Researcher: A tyrosine flanked by isoleucines and lysines marks this site on the bacterial transcriptional repressor NrdR.

The target is: MKCPFCGSTKHEVVETRVAEEGRSLRRRRECPSCQKRFTTYERVDRLPIVVIKRKGTREVYDRNKAKGGLIKSSENTTITNEQIEQILDDLENDLRKLESTEVESKKIGDLLARKLKKLSKIAYIRFASVFRRFVDVEDFEKEIKKLL

The starting minibinder is: GSMTVDELLDAILKAKTPKEAVDIFEKYVKERGLTGEEALDLLAELIDKAIEKGLMPFFDWLAEKFEAILEYVMKLMKQ

Structure prediction before any mutation:
Amino acid sequence: MKCPFCGSTKHEVVETRVAEEGRSLRRRRECPSCQKRFTTYERVDRLPIVVIKRKGTREVYDRNKAKGGLIKSSENTTITNEQIEQILDDLENDLRKLESTEVESKKIGDLLARKLKKLSKIAYIRFASVFRRFVDVEDFEKEIKKLL
Amino acid sequence: GSMTVDELLDAILKAKTPKEAVDIFEKYVKERGLTGEEALDLLAELIDKAIEKGLMPFFDWLAEKFEAILEYVMKLMKQ
């Protein structure tokens, strides 16, 4: 790794500590060539989880998008923010156990719905109104309306 | 003949408005004398069946109907 000030590849670690709730190591480094200090973060190299919508459109899994849906579903229920964070942690653990880094949006919705139903039937029912963010619904609605 | 839960779901799917969906659900609840808690259980069962049929969560219009029905059920539970 090159010093961001002078380009030297030699630098010494002067301090290391756990950061980002254990997800990274924060290291303070000093360049012996220019005497300047800089900070680096070391993280596990993880491929992003890609969400495949029904139409084949792809987007990167976004914890905040999933969190927003759970928060809205949990209005006027006894569900706490801590329980929401735990659902998201459990979801992400489940997704990381899959053999692929690509996952269908339906799978994510089903996992979230199952976890939410254990806490509140009201929240489970409300989740239906926000779940569409993981699914491309426009053309499918048109086709189903023809059948109804 | 009494309407089955599958037939109730089909009627709700065919409703033109969220209000019509609520009227259909309310009629089903009243004819069977369901409590607020029993009506909530029924609504959860309807959601389960819609998922089995591949319908949830695909439709804004279906979500709007179920949200309206949930509001009715929540009012019923407060009585």
């Amino acid at each position: 790794m090159k010093c961001p000030f002078c380009g030297s590849t030699k630098h010494e670690v002067v301090e290391t500590r756990v950061a980002e709730e254990g997800r990274s190591l924060r290291r303070r480094r000093e360049c012996p060539s220019c005497q300047k200090r800089f900070t680096t973060y070391e993280r596990v190299d993880r491929l992003p989880i890609v969400v495949i919508k029904r139409k084949g459109t792809r987007e990167v899994y976004d914890r905040n998008k999933a969190k927003g849906g759970l928060i809205k579903s949990s209005e006027n229920t006894t569900i706490t923010n801590e329980q929401i964070e735990q659902i998201l942690d459990d979801l992400e653990n489940d997704l990381r156990k899959l053999e692929s880094t690509e996952v269908e949006s339906k799978k994510i919705g089903d996992l979230l719905a199952r976890k939410l139903k254990k806490l509140s039937k009201i929240a489970y029912i409300r989740f239906a109104s926000v779940f569409r963010r993981f699914v491309d619904v426009e053309d499918f609605e048109k086709e189903i309306k023809k059948l109804l | 003949g009494s309407m089955t839960v599958d037939e109730l779901l089909d009627a709700i799917l065919k409703a033109k408005t969220p209000k019509e969906a609520v009227d259909i659900f309310e009629k089903y609840v009243k004819e069977r004398g369901l409590t607020g808690e029993e009506a909530l259980d029924l609504l959860a069962e309807l959601i389960d069946k819609a998922i089995e049929k591949g319908l949830m969560p695909f439709f804004d219009w279906l979500a709007e109907k179920f949200e309206a029905i949930l509001e009715y059920v929540m009012k019923l539970m407060k009585q």

Modeller: That is the target's Tyr124. The binder's Asp48 hydrogen-bonds to it, while binder leucines lie against the target's Ile122 and Ile125. All structures and mutation effects here are computed, not measured. Each variant mutates the incumbent, the best binder so far.

Researcher: Does Asp48Glu/Gly54Val/Ala63Glu make it bind better?

Modeller: No, predicted binding is far worse, with no reliable pose. In helix 3, Asp48 also pairs with target Lys117; in helix 4, Ala63 rests on target Ser129. Longer side chains may not fit, though the loop mutation at 54 could contribute.

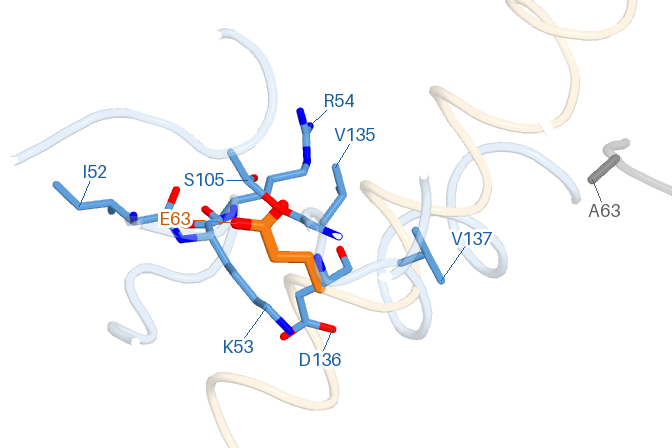
Ala63Glu overlaid on the earlier pose, with the old side chain gray, the new one orange, and target residues including Arg54, Phe134 and Val135 blue. In every panel, a dashed line is a polar contact in that particular model; only those that persist from model to model count as bonds in the text.

Researcher: Does Ile47Val bind less well than the incumbent?

Modeller: No, it is predicted to bind better and becomes the incumbent. Isoleucine in helix 3 meets target Ile125, whereas valine meets Tyr124 too. The binder shifts, bringing its Phe58 against target Arg54. Losing one carbon may let the helix settle differently.

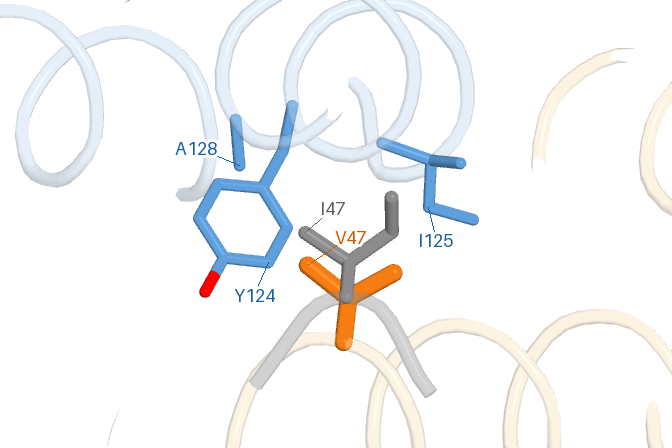
Ile47Val beside target Tyr124, Ile125 and Ala128.

Researcher: So if I introduce Leu43Ser/Met56Pro/Ala63Ser, does binding go down?

Modeller: Yes, predicted binding drops. The pose moves, position 43 in helix 3 nearly lets go of target Ile125, and loop position 56 loses target Ser129, which Ser63 still contacts. Reduced hydrophobic packing is a plausible cause.

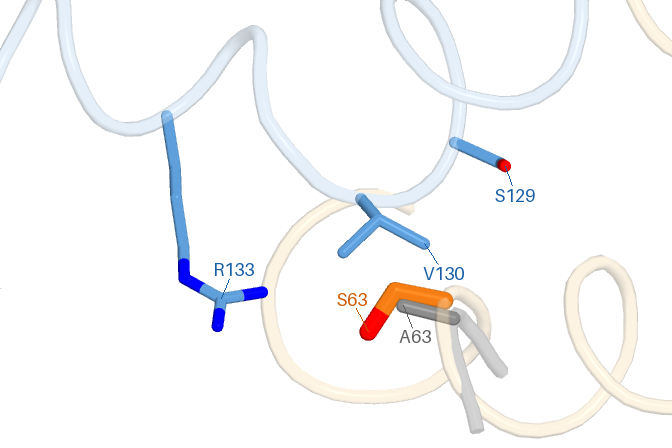
Ala63Ser with target Ser129, Val130 and Arg133.

Researcher: Does Leu40Val/Leu43Gln/Val47Gln improve binding?

Modeller: No, modelled binding is much worse, and the binder's placement becomes uncertain. The original helix 3 residues cover target Lys121, Ile122, Tyr124 and Ile125. Polar glutamines probably suit that largely greasy surface poorly.

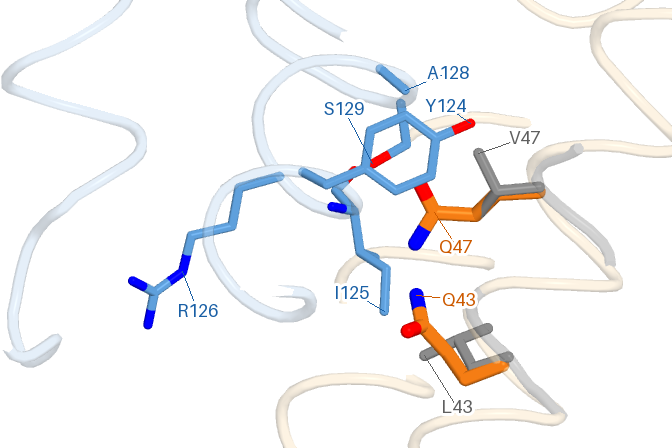
Val47Gln and Leu43Gln overlaid on the earlier pose, near target Tyr124 and Ile125.

Researcher: Does Leu40Asp/Val47Leu/Glu67Met bind less well than the incumbent?

Modeller: Yes, far less well in the prediction, with no dependable pose. Leu40 normally lies against target Lys121 and Ile122, and burying a carboxylate beside the isoleucine could be costly. The other mutations may share the blame.

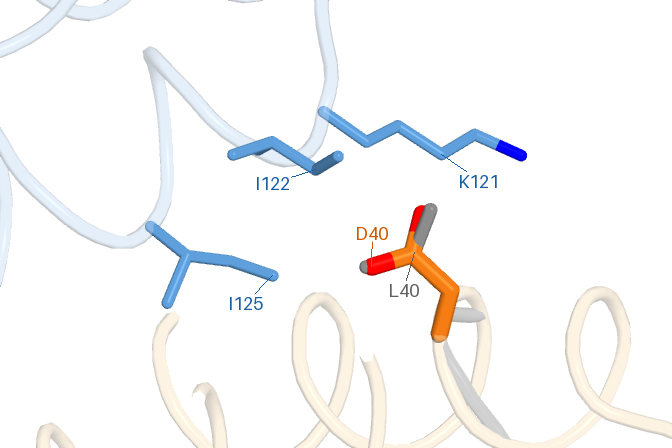
Leu40Asp overlaid on the earlier pose, near target Lys121, Ile122 and Ile125.

Researcher: If I introduce Asp60Gln, does binding fall?

Modeller: No, predicted binding holds steady, so the incumbent stays. Asp60 in helix 4 forms salt bridges with target Arg133 and Lys146 but sits near the target's Glu143. Glutamine only grazes Arg133, so lost attraction and relieved repulsion may cancel.

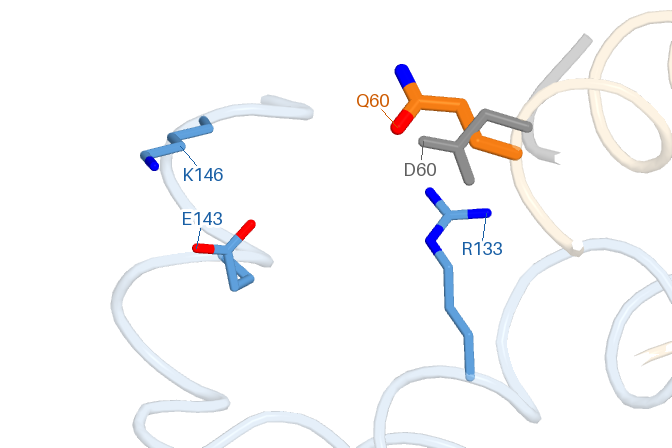
Asp60Gln with target Arg133, Glu143 and Lys146.

Researcher: Does Met74Leu make it bind better?

Modeller: No, computed binding stays about the same, and methionine is kept. Met74 in helix 4 brushes target Ile122 and Arg126. Leucine sits more firmly on Ile122, without evident benefit.

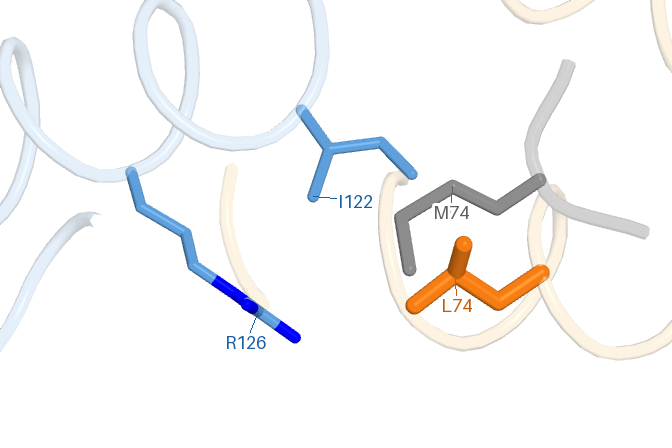
Met74Leu beside target Ile122 and Arg126.

Researcher: Does Asp48Phe/Asp60Lys bind less well?

Modeller: Yes, it is predicted to bind less well, and its pose is uncertain. Phenylalanine cannot reproduce Asp48's polar bonds to target Lys117 and Tyr124, while lysine would bring positive charge toward target Arg133 and Lys146. Either could hurt.

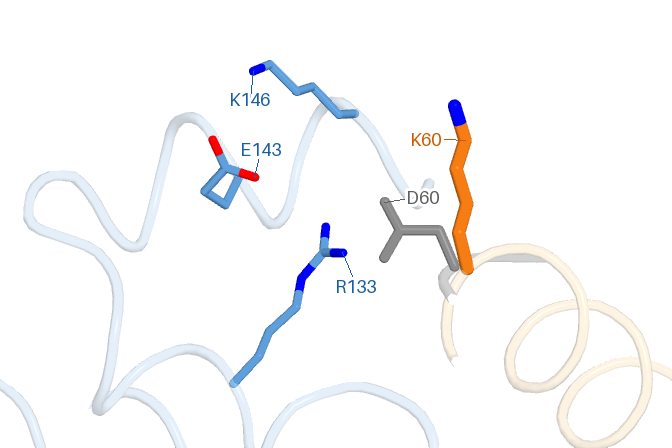
Asp60Lys with target Arg133, Glu143 and Lys146.

Researcher: With Ala63Asp/Leu70Phe, does binding go down?

Modeller: Yes, predicted binding drops sharply, leaving no trustworthy pose. In the incumbent's helix 4, Ala63 meets target Ser129 and Leu70 fits against target Ile122, Ile125 and Arg126. Added charge or a rigid ring may disrupt that fit.

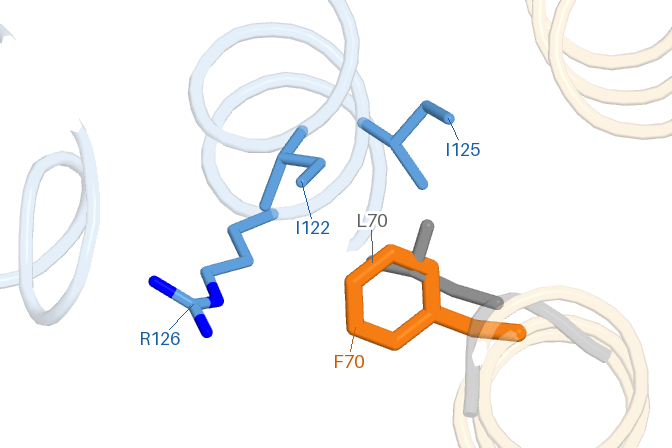
Leu70Phe beside target Ile122, Ile125 and Arg126.

Researcher: Does Leu40Phe/Ala63Leu strengthen binding?

Modeller: No, it is expected to bind far worse, and no clear arrangement emerges. Both positions stay hydrophobic but grow, which suggests crowding near target Lys121 and Ile122, near target Ser129, or both.

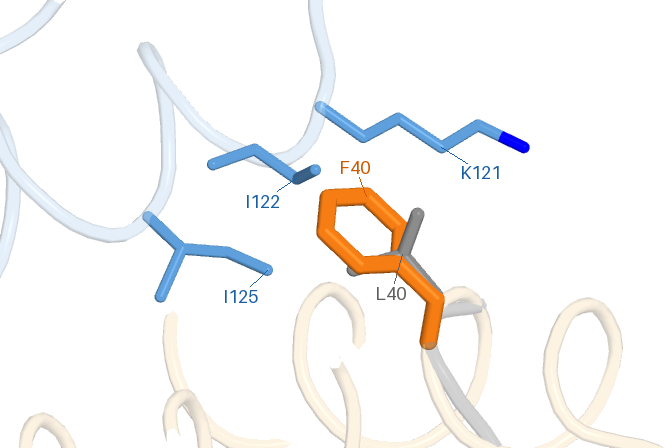
Leu40Phe overlaid on the earlier pose, near target Lys121, Ile122 and Ile125.

Researcher: Does Leu40Tyr/Val47Arg/Asp48Met bind less well than the incumbent?

Modeller: Yes, far less well as modelled, with its placement unresolved. Arginine would put charge where valine meets target Tyr124 and Ile125, methionine cannot form the salt bridge to target Lys117, and tyrosine adds bulk. Their effects cannot be separated.

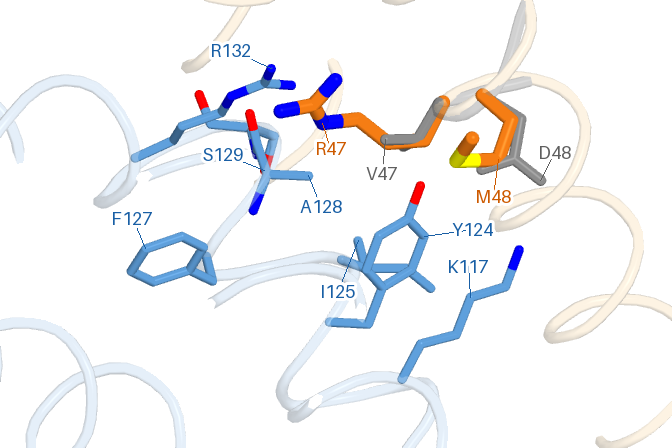
Val47Arg and Asp48Met overlaid on the earlier pose, near target Lys117, Tyr124 and Ile125.

Researcher: So if I introduce Ile51Met, does binding go down?

Modeller: No, predicted binding goes up, and Met51 is carried forward. Isoleucine in helix 3 lightly touches target Tyr124, Ala128 and Arg132; methionine trades Arg132 for the target's Asp110 and Ala113. Its flexible reach may help, but such faint contacts explain little.

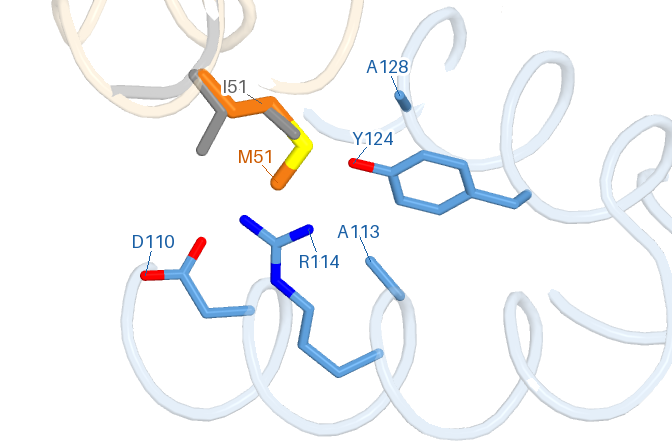
Ile51Met, with the old binder overlaid on the new pose, near target Asp110, Ala113 and Tyr124.

Researcher: Does Val47Met improve binding?

Modeller: No, predicted binding is about the same, so valine stays. Methionine keeps target Tyr124 and Ile125 and adds Ala128, but the binder's Met56 loses that same alanine. One contact apparently replaces another.

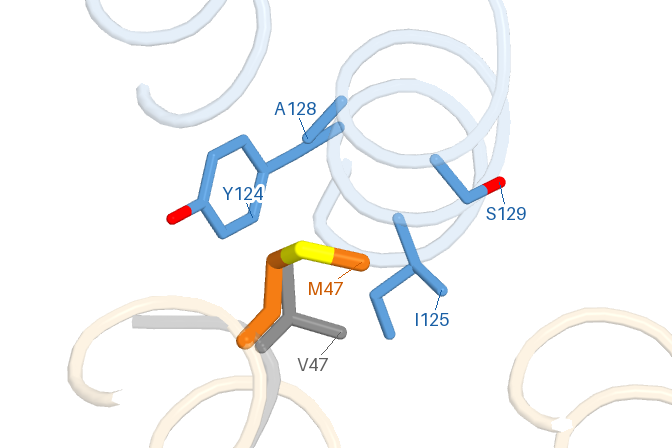
Val47Met beside target Tyr124, Ile125 and Ala128.

Researcher: Does Leu40Gln/Phe58His bind less well?

Modeller: Yes, computed binding is much weaker, without a credible pose. In the incumbent, loop residue Phe58 lies against target Arg54, Val137 and Phe140, and Leu40 against target Lys121 and Ile122. More polar replacements may undermine either patch.

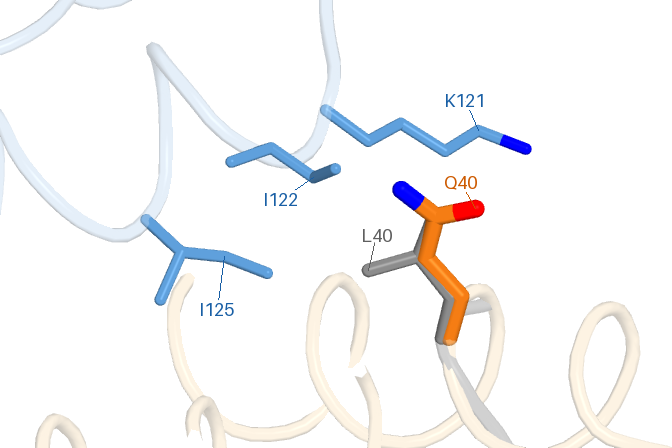
Leu40Gln overlaid on the earlier pose, near target Lys121, Ile122 and Ile125.

Researcher: If I introduce Ala44Val/Pro57Glu, does binding drop?

Modeller: No, it rises in the prediction, making this the incumbent. Ala44 in helix 3 contacts only target Lys121; valine adds Tyr124 and Ile125, plausibly filling spare room. Loop position 57 leaves target Phe131 for Lys106 and a backbone hydrogen bond with target Arg132. Either mutation could be responsible.

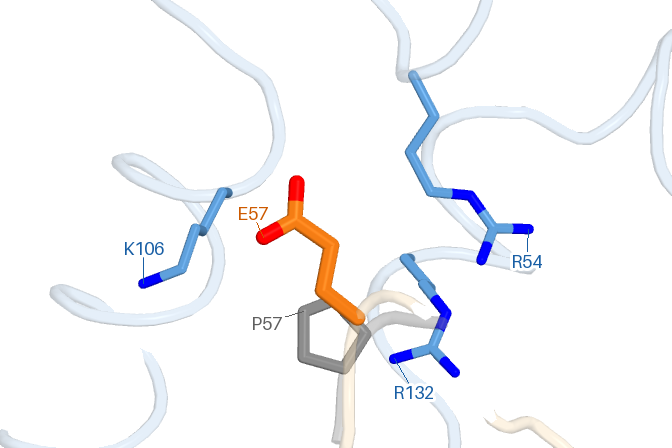
Pro57Glu, with the old binder overlaid on the new pose, near target Arg54, Lys106 and Arg132.

Researcher: Does Arg32Asn/Glu67Leu make it bind better?

Modeller: Yes, predicted binding goes up, and both are kept. Glu67 in helix 4 rests on target Ser129, while leucine also reaches Arg126 and Val130, suggesting a better nonpolar fit. Binder Glu57 takes over from Asp60 in pairing with target Arg132. Position 32 in helix 2 has no stable contact either way, though its contribution remains untested.

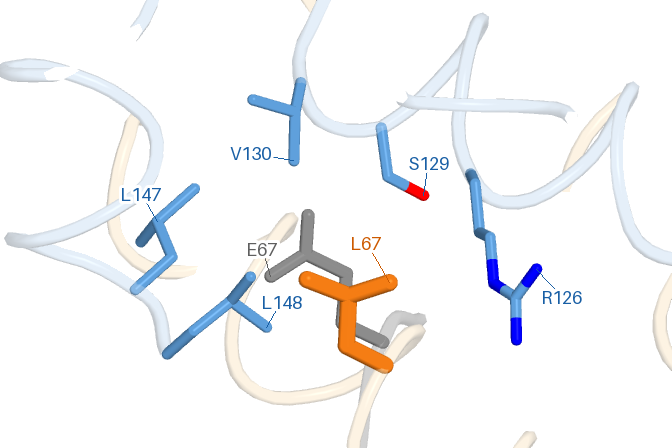
Glu67Leu beside target Arg126, Ser129 and Val130.

Researcher: Does Leu40Tyr/Val44Ser/Asp48Ile bind less well than the incumbent?

Modeller: Yes, far less well by prediction, with no settled pose. Serine offers less nonpolar surface to target Tyr124 and Ile125, isoleucine cannot pair with target Lys117, and tyrosine may crowd target Lys121.

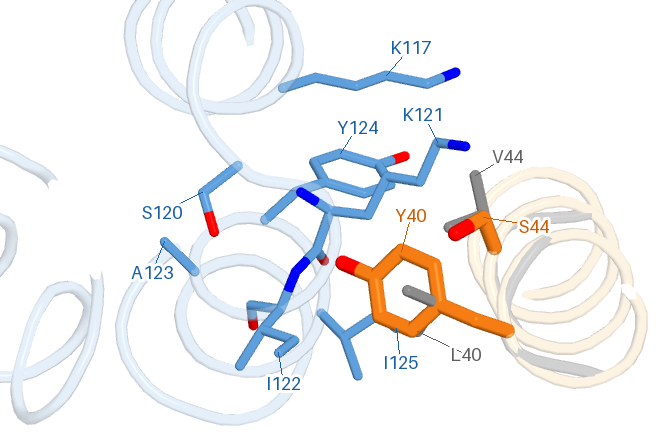
Leu40Tyr and Val44Ser overlaid on the earlier pose, near target Lys121, Tyr124 and Ile125.

Researcher: With Asp60Pro/Ala63Gly/Lys65Asn, does binding go down?

Modeller: No, modelled binding goes up, and all three helix 4 mutations are adopted. Yet proline gives up a salt bridge to target Arg133, glycine only skims target Ser129 and Val130, and position 65 has no steady partner before or after. The contacts do not explain this gain.

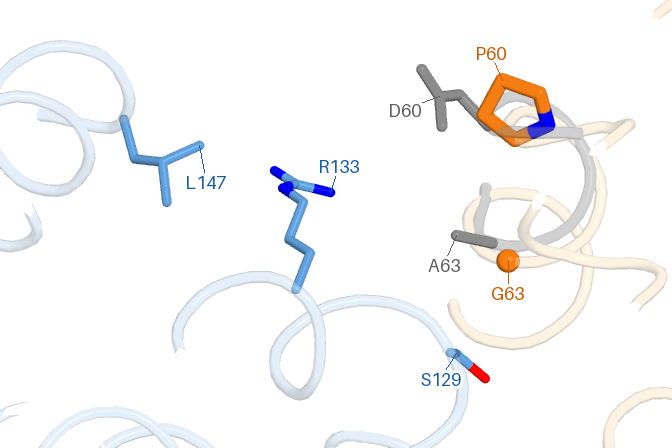
Ala63Gly and Asp60Pro with target Ser129, Arg133 and Leu147.

Researcher: Does Leu40Ala/Phe66Tyr improve binding?

Modeller: No, predicted binding is far worse. Alanine loses leucine's contact with target Lys121, and position 66 in helix 4 touches the target only faintly with either ring. The binder shifts and its Leu67 loses target Val130, perhaps because alanine is too short to brace helix 3.

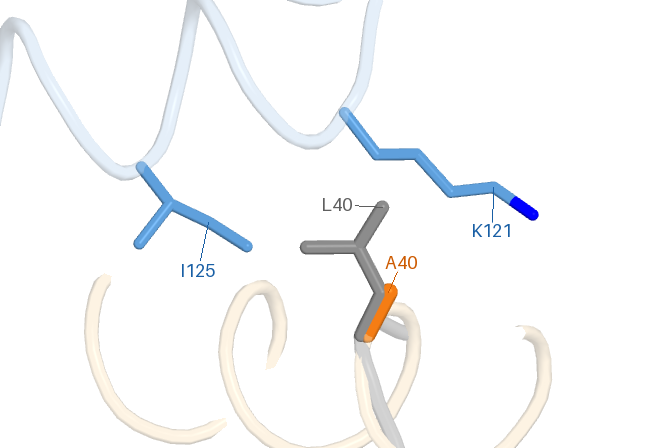
Leu40Ala, with the old binder overlaid on the new pose, near target Lys121 and Ile125.

Researcher: Which design is best overall?

Modeller: The one carrying Arg32Asn/Ala44Val/Ile47Val/Ile51Met/Pro57Glu/Asp60Pro/Ala63Gly/Lys65Asn/Glu67Leu. It is predicted to bind far better than the start, with a confidently modelled interface.

Its sequence is: GSMTVDELLDAILKAKTPKEAVDIFEKYVKENGLTGEEALDLLVELVDKAMEKGLMEFFPWLGENFLAILEYVMKLMKQ

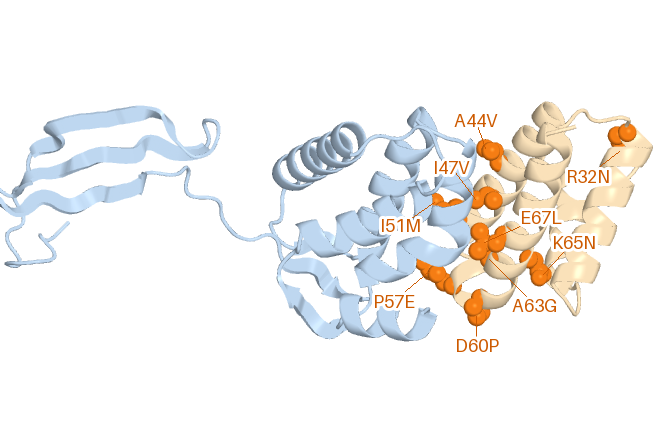
The final complex, with the target pale blue, the binder pale orange and side chains that differ from the start as orange spheres.

Researcher: What does this target want from a binder?

Modeller: The predictions favor two hydrophobic helix faces with acidic residues alongside. On binder helix 3, Leu40, Leu43, Val44 and Val47 cover target Lys121, Tyr124 and Ile125, and flexible Met51 reaches target Ala128 and Arg132. The binder's Asp41 pairs with target Lys121, and its Asp48 with target Lys117 and Tyr124. On binder helix 4, Leu67, Leu70 and Met74 cover the target from Ile122 to Val130. In the binder's loop, Met56 lies on target Ala128 and Ser129, and Glu57 makes a backbone hydrogen bond with target Arg54.

Only Val47 and Met51 show predicted gains on their own. Methionine at 47, glutamine at 60 and leucine at 74 are tolerated. The predictions favor keeping leucine at 40, aspartate at 48 and alanine or glycine at 63, and avoiding polar side chains at 43, 44 and 47, although each of those preferences rests on variants with several mutations.